# Reshaping a minibinder against a START domain protein

A tyrosine on one of the target's strands offers a binder both an aromatic face to pack against and a hydroxyl for hydrogen bonding. The target is a START domain-containing protein from Plectus sambesii, and the binder has 87 residues.

Target: MNESLPEQGSSIDFGDPTSNVYSNDKMNKQFFETAAQAFEELTTKYFNTDYYQYETFKNWAVIKTVHDAKRRATTIVYRCKPQPSDEPYTLFGLKTELDTCAELHFKDLLANVELETLENLEYESIKRIEWLGLQSDIIHVVLKDLNFLSPGREVVLARHWRKVNNAYLICNRSIETDKVPKSKKKIRYYTRFAAARYTPALDNENRCIYEGLVSGDPKEI

Starting binder: MTIEELLDLLAEFLDNFTFDPEKFTYEVYQELVRNPGDPENRELLKEYRRYRRLAEAYANFIMMDAMLRDFDDDGDDFDDFDFPFFF

Co-folded model of the target and the binder:
């Protein structure tokens, strides 16, 4: 029998992960461990400091900067070339500012995964397939067919999230589960690593720094 | 729709919000959720969520556009790679 799960994410916990594993299914334990491992890699290699200075990382280059005076934000996109002894795949990083409290936004994203699709131009659906615990779940994301990305993609992700110091972090990794068979109309893709960090802006709790990090994995045949 | 058209549309949506996001503090949010049956509170909460999610989506598509251009500049085919989506 499954344990009671948190209501709407209002019980989403950022504390000790050992209490978060829902253990009546050995595959679900493996999915949880997959996401937790990805999260450990994230915090060890990339989000291991409170600093928001991607440009101080060796082998990272700025590939785009967008200044937005109306939103009081500068968006910067970074690329890290593959490093054979460290990171074998291309990484892209994102840094910007959002007019929102980090905690409020983060909790909403986790609690209300099934997005309001009326104004969502890119998603056909996003669904939580299963909770793995208070800090982990499985989601299925399906994109619309877009001119710059057609056929649309789909992905099944195991996710793990925690609060680290004053920042909110989430990391995703693709999994395979019989609960979500491959679509015949979409391209099922695999991501080794996709992550975000939301940090309250210094001296303004109603703003946050939004940082993204993704791996550009080569497709398998 | 091209990615440039999508970015323009997202910027237009963000430009046309009538509430002031700087005034939507965490304390205001907490007060609104204490009275969830109030239709005005529910509408403000929906608008604020929409704004926050559109603002994040806009940043994510700036990144997507930059990635697409980076691959094109190198002569690589973006479709040969699996790139994740932010949430």
């Amino acid at each position: 029998m499954n344990e009671s799960l948190p209501e709407q994410g209002s019980s989403i916990d950022f504390g000790d992960p050992t209490s978060n594993v829902y253990s009546n299914d050995k595959m679900n334990k493996q999915f949880f461990e997959t996401a937790a491992q990805a999260f450990e890699e994230l915090t060890t290699k990339y989000f291991n400091t409170d600093y928001y200075q991607y440009e101080t990382f060796k082998n990272w280059a700025v590939i785009k900067t967008v200044h937005d005076a109306k939103r009081r934000a500068t968006t910067i996109v970074y690329r890290c070339k593959p490093q054979p002894s460290d990171e074998p795949y291309t990484l892209f990083g994102l840094k910007t500012e959002l007019d929102t409290c980090a905690e409020l936004h983060f909790k909403d994203l986790l609690a209300n995964v099934e997005l309001e699709t009326l104004e969502n131009l890119e998603y056909e659906s996003i669904k939580r397939i299963e909770w793995l615990g208070l800090q982990s779940d499985i989601i299925h994301v399906v994109l619309k067919d877009l001119n710059f990305l057609s056929p649309g993609r789909e992905v099944v992700l195991a996710r793990h999230w925690r609060k680290v110091n004053n920042a909110y972090l989430i990391c995703n990794r693709s999994i395979e589960t019989d609960k979500v068979p491959k679509s015949k109309k979409k391209i099922r893709y695999y991501t080794r690593f996709a992550a975000a960090r939301y940090t309250p802006a210094l001296d303004n709790e109603n703003r946050c720094i939004y940082e993204g990090l993704v791996s550009g994995d080569p497709k398998e045949i | 729709m091209t990615i440039e058209e999508l970015l323009d549309l997202l910027a237009e949506f963000l430009d046309n919000f009538t509430f002031d996001p700087e005034k939507f503090t965490y304390e205001v949010y907490q007060e609104l959720v204490r009275n969830p049956g109030d239709p005005e509170n529910r509408e403000l909460l929906k608008e604020y969520r929409r704004y926050r999610r559109l603002a994040e989506a806009y940043a994510n598509f700036i990144m997507m556009d930059a990635m697409l251009r980076d691959f094109d500049d190198d002569g690589d085919d973006f479709d040969d790679f699996d790139f994740p989506f932010f949430f």

All structures and binding effects here are computed and would need experiments to confirm them.

That tyrosine, target Y210, meets the binder's third helix, while the binder's tail lies near target Y189 and V214. Each mutant is built on the best design so far, the incumbent, and compared with it. Substituted residues always belong to the binder, and their partners to the target.

## F61A + P84I + F86P + F87G

F61 packs against target E122 and F148, and P84 against Y189, T191, A194 and V214. F86 and F87 make only glancing contact. This mutant is predicted to bind about as strongly as the incumbent, which stays. A61 loses its partners, while I84 reaches V155 and L157, and P86 meets G212 and V214. Gains and losses may cancel.

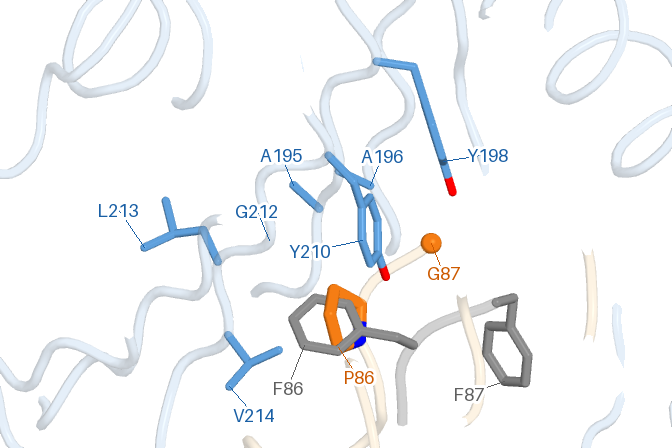
F87G and F86P near target A195, Y210 and V214, with old side chains gray, new ones orange and target residues blue. These views use one predicted model apiece and draw its polar contacts as dashes; the discussion ignores those that don't recur across predictions.

## F78L + D82H + F86L + F87Y

In the tail, F78 touches target L149, and D82 contacts Y189, K219 and the backbones of Y190 and D217. F86 and F87 are loosely placed. The predicted outlook is neutral, so nothing is kept. L78 retains L149, and H82 retains Y189 and the Y190 hydrogen bond, perhaps preserving what matters. L86 finds A196, and Y87 finds L109, Y123 and I126.

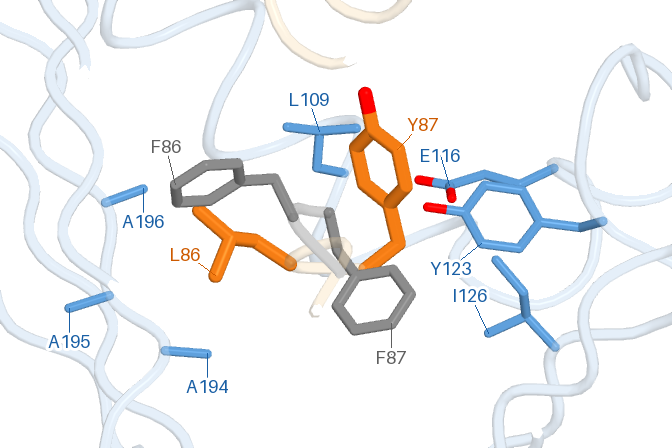
F87Y and F86L with target L109, Y123, I126 and A196.

## E22D + E27V + R49E + A55N

E22 forms a salt bridge with target R72, E27 lies near E205, R49 packs against D108, and A55 grazes L98. If these substitutions are introduced, the prediction is weaker binding, and they are dropped. D22 keeps its bridge but sits near D99, and E49 faces D108. Repulsion between these acids may outweigh N55's new hydrogen bond to the D99 backbone.

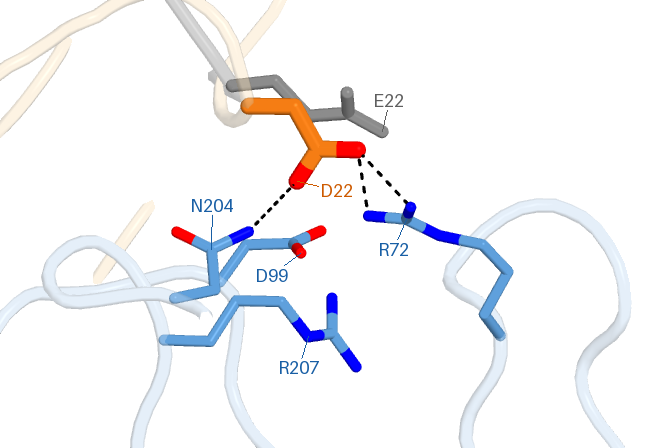
E22D among target R72, D99, N204 and R207.

## L10R + Y26W + F87V

L10, in the first helix, brushes target L121. Y26 packs against L104 and bonds through its backbone to N206, and F87 grazes N172. The mutant's predicted affinity comes out far behind, and the incumbent stands. W26 keeps both contacts, V87 stays loose, and R10 pairs with E122. However, binder I3 and L6 lose target F148, suggesting that the new charge unsettles this helix's hydrophobic packing.

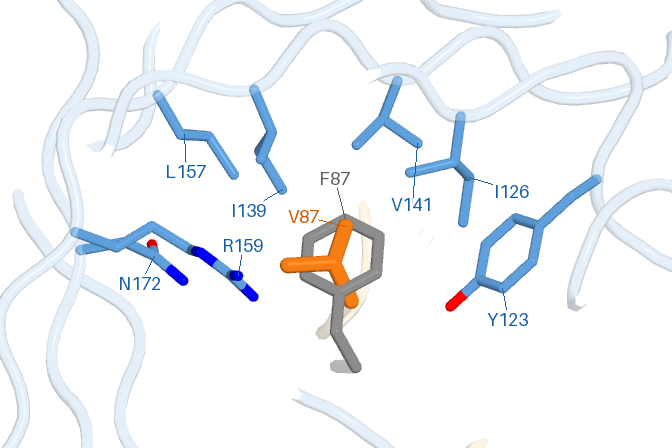
F87V near target I139, R159 and N172.

## E22I + Y26Q + R53Q

E22 pairs with target R72, Y26 rests on L104, and R53 bridges to D108. The model has this mutant binding about as well as the incumbent, so it is set aside. Both salt bridges disappear, but I22 packs against D99 and R207, Q26 hydrogen-bonds to E103, and Q53 bonds to the L115 backbone. These contacts may compensate.

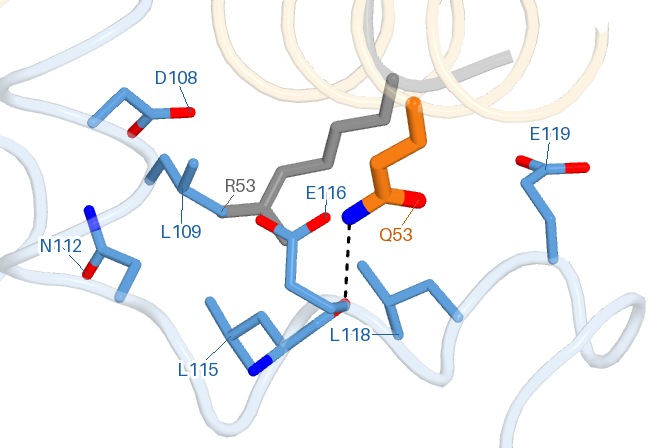
R53Q with target D108, L115 and E116.

## F81Y + P84V + F86P

F81 lies against target D217 and P218, P84 sits by Y189 and T191, and F86 skims Y123. Binding looks likely to stay level in the model, and the incumbent remains. Y81 keeps its partners, V84 reaches V155, and P86 fits against A195, A196, G212 and V214. The contacts do not explain why this added packing brings no gain.

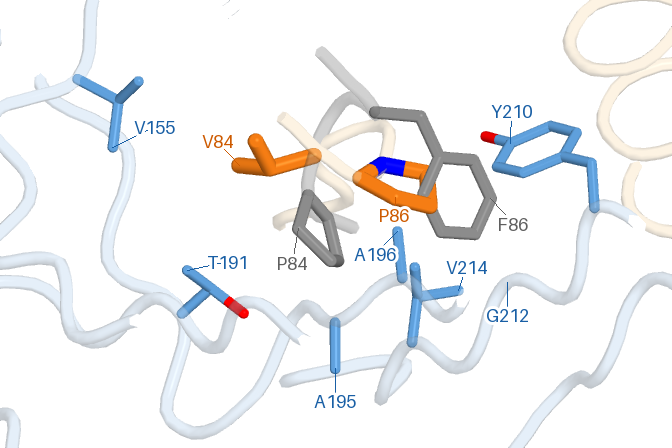
F86P and P84V with target V155, T191, A196 and V214.

## M1E + D74I + F86M

The M1 backbone bonds to target N147, D74 pairs with R79, and F86 hardly engages. With these substitutions, the computed verdict is no real change, and none is adopted. E1 and I74 have no steady partners, and M86 remains loose. Both lost contacts seem dispensable, perhaps because binder D70 also pairs with R79 and the chain's first residue is mobile.

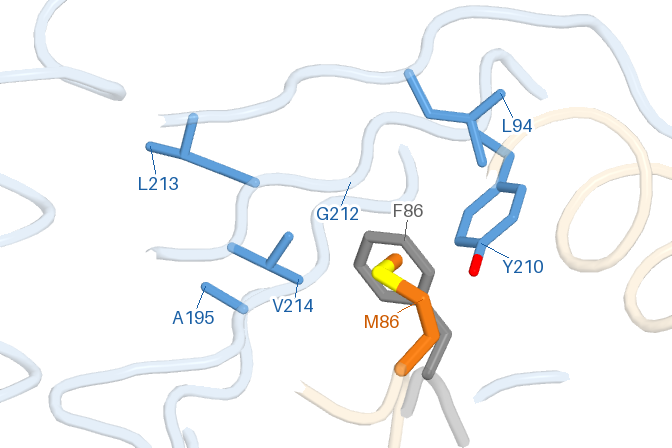
F86M near target A195, G212 and V214.

## E27I + K46R + E56R

E27 lies near target E205, K46 has no steady partner, and E56 hydrogen-bonds to H105 and Y198 beside Y210. Predicted affinity comes out about even, leaving the incumbent in place. I27 and R46 make no lasting contact. R56 gives up the hydrogen bonds but bridges to E116, suggesting that position 56 need not be acidic.

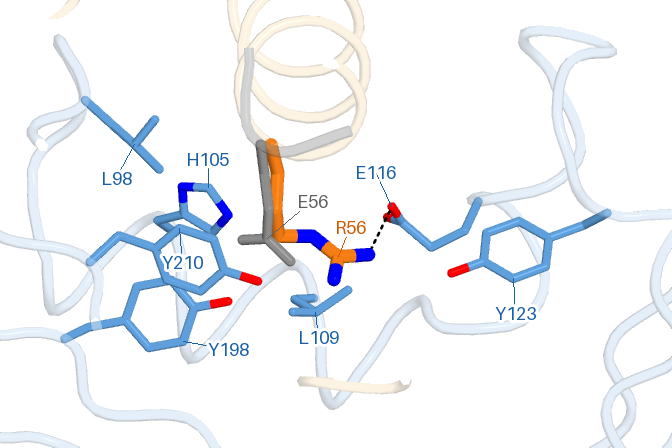
E56R among target H105, L109, E116 and Y210.

## E22Y + F85W + F86N

E22 pairs with target R72, F85 contacts L143, L149 and Y189, and F86 is largely free. This mutant is expected to match the incumbent's binding and is not retained. Y22 spreads across R72, D99, N204 and R207, and N86 hydrogen-bonds to Y210. W85 keeps only L143, which may offset those additions.

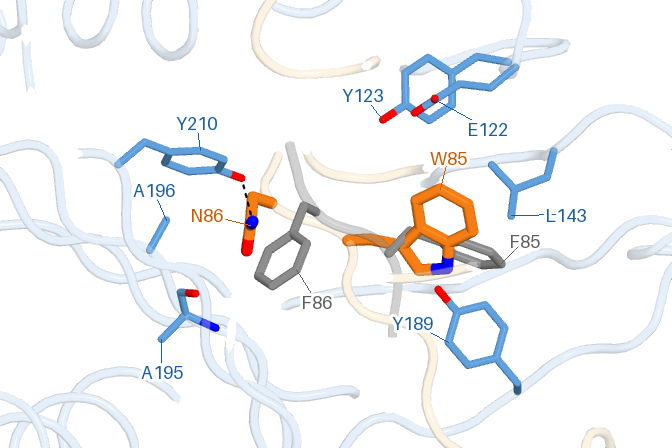
F86N and F85W with target L143, Y189 and Y210.

## Y26K + E56Q + A57N

Y26 packs against target L104, E56 bonds to H105 and Y198, and A57 grazes E122. The predicted outlook is positive, and this mutant becomes the incumbent. K26 forms a salt bridge with E103. Q56 keeps both hydrogen bonds and adds one to Y210, while N57 bonds to E122. An amide both donates and accepts hydrogen bonds, which plausibly suits these polar partners, though no substitution can be credited alone.

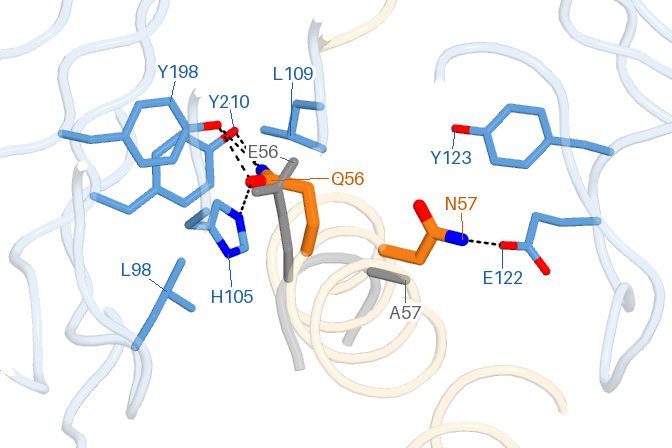
E56Q and A57N with target H105, E122, Y198 and Y210.

## L6K + P36A + F87G

In the new incumbent, L6 packs against target L121, E122 and F148. P36 has no steady partner, and F87 skims R159, I170 and N172. Introducing these substitutions is predicted to impair binding, so they are discarded. K6 bridges to E122 but loses F148, as does binder I3, and the pose shifts. A36 and G87 add nothing. As with L10R, a charge on this hydrophobic face is the likely suspect.

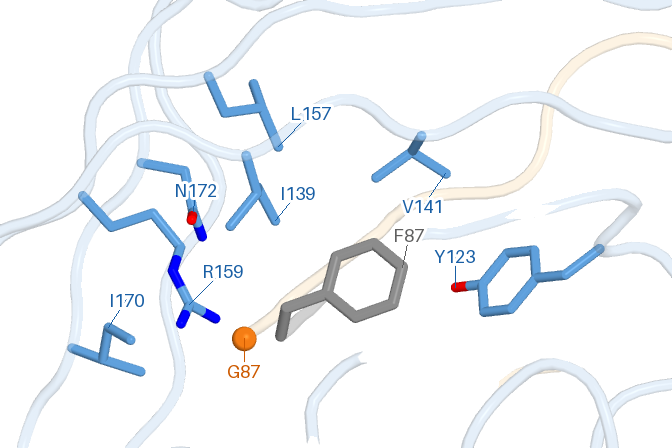
F87G near target R159, I170 and N172.

## Y48W + R50K + P84I + F86P

Y48 and F86 now lack steady partners. R50 touches target L118 and bridges to E119, and P84 contacts T191 and V214. Predicted affinity comes out ahead, and all four are carried forward. W48 covers T100, L104, H105 and D108, while K50 only packs against E119. I84 meets V155, Y189 and T191, and P86 meets A195, A196, G212 and V214. The broad tryptophan ring may help, since P84I + F86P appeared earlier in a neutral mutant, but nothing isolates it.

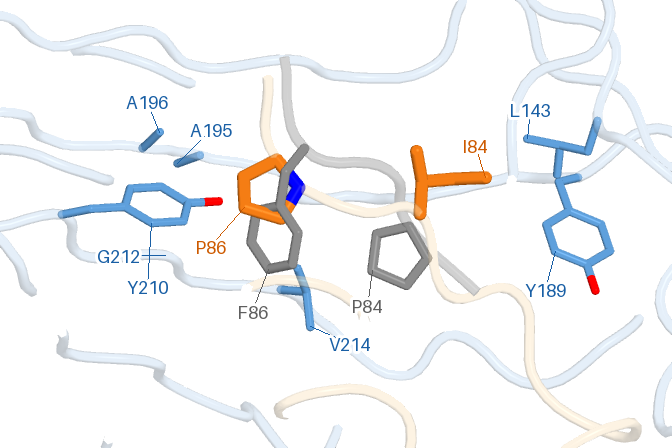
F86P and P84I with target Y189, A196, G212 and V214.

## R49S + F81Y + D82G + I84F

R49 now bridges to target E3 and D108, and F81 lies along G216, D217 and P218. D82 bonds to Y190, D217 and K219, and I84 packs against V155, Y189 and T191. This mutant is predicted to bind more weakly and is dropped. S49 makes just a hydrogen bond to D108, and Y81 and G82 nearly disengage. F84 reaches Y123, V141 and L157, apparently too little to replace the lost anchors.

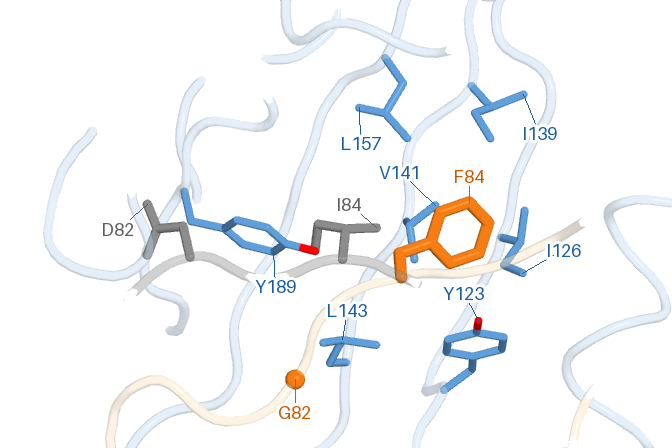
I84F and D82G with target Y123, V141, L157 and Y189.

## Y29H + Y51F + M63A + D82V

Y29 touches target P6 and L104, and Y51 hydrogen-bonds to D99. M63 packs against F92, G93, L94 and V214, while D82 anchors the tail. The computed outlook is negative, so the incumbent holds. H29 keeps only L104, F51 lacks the bonding hydroxyl, and A63 reaches just V77 and L94. V82 loses Y190, D217 and K219 and moves to R153. Any of these losses could contribute.

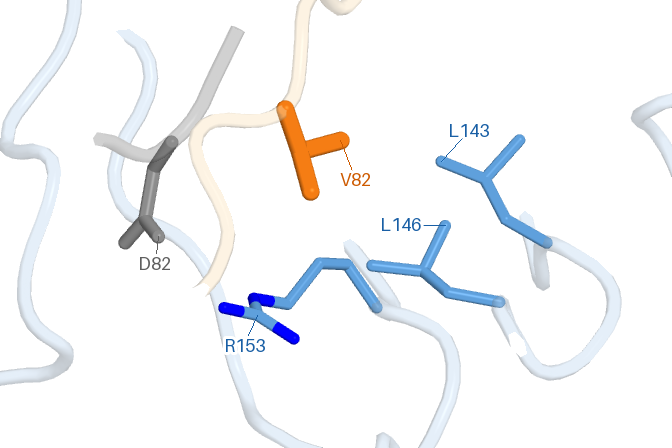
D82V near target L143, L146 and R153, with the old binder laid onto the new pose.

## R49M + Q56N + N57D + D82G

R49 pairs with target E3 and D108, Q56 bonds to H105, Y198 and Y210, N57 bonds to the L121 backbone, and D82 secures the tail. With these substitutions, the predicted verdict is impairment, and none is kept. N56 preserves all three hydrogen bonds, but M49 cannot form salt bridges, and D57 and G82 scarcely touch the target. Those losses are the likelier cause.

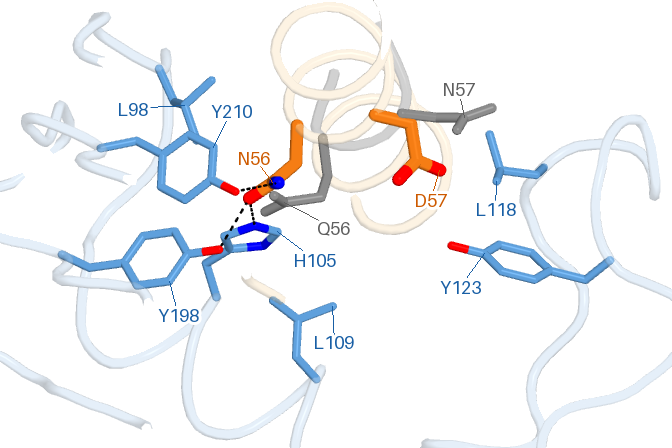
Q56N and N57D with target H105, L118, Y198 and Y210.

## The resulting design

The best design carries Y26K + Y48W + R50K + E56Q + A57N + P84I + F86P. It is predicted to bind more strongly than the starting binder, with a confidently modelled interface.

Final binder: MTIEELLDLLAEFLDNFTFDPEKFTKEVYQELVRNPGDPENRELLKEWRKYRRLAQNYANFIMMDAMLRDFDDDGDDFDDFDFIFPF

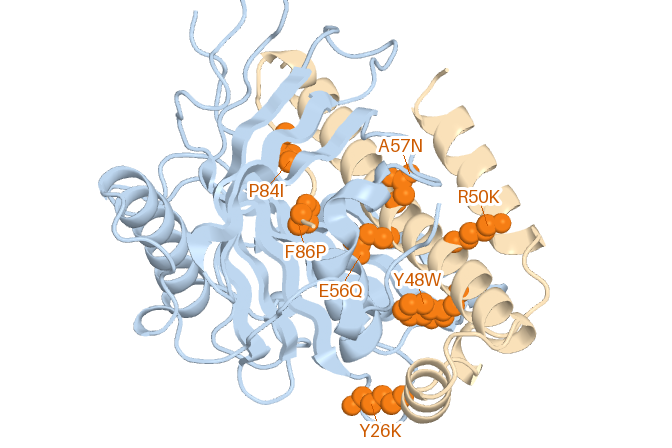
The whole final complex, with the target pale blue, the binder pale orange and side chains that differ from the start as orange spheres.

## What this target wants

Because substitutions came in groups, each preference is an inference. In the binder's third helix, the predictions favor an amide at 56 for target H105, Y198 and Y210, asparagine at 57, and a large aromatic at 48 over L104 and H105. Position 63 appears to need a long hydrophobic side chain for target F92, L94 and V214.

Positive side chains suit the target's acidic patches, with binder K26 facing E103 and R49 facing E3 and D108. Every mutant that replaces R49 is predicted to bind more weakly.

In the tail, the predictions favor a polar residue at 82 that bonds to the target's Y190 backbone. Isoleucine at 84 and proline at 86 fit the target's strands, though they do not guarantee a gain.

The predictions argue against glycine or valine at 82, acids crowded against target D99 or D108, and positive charges at binder positions 6 and 10. Those two are best left hydrophobic beside target L121, even when a salt bridge to E122 is within reach.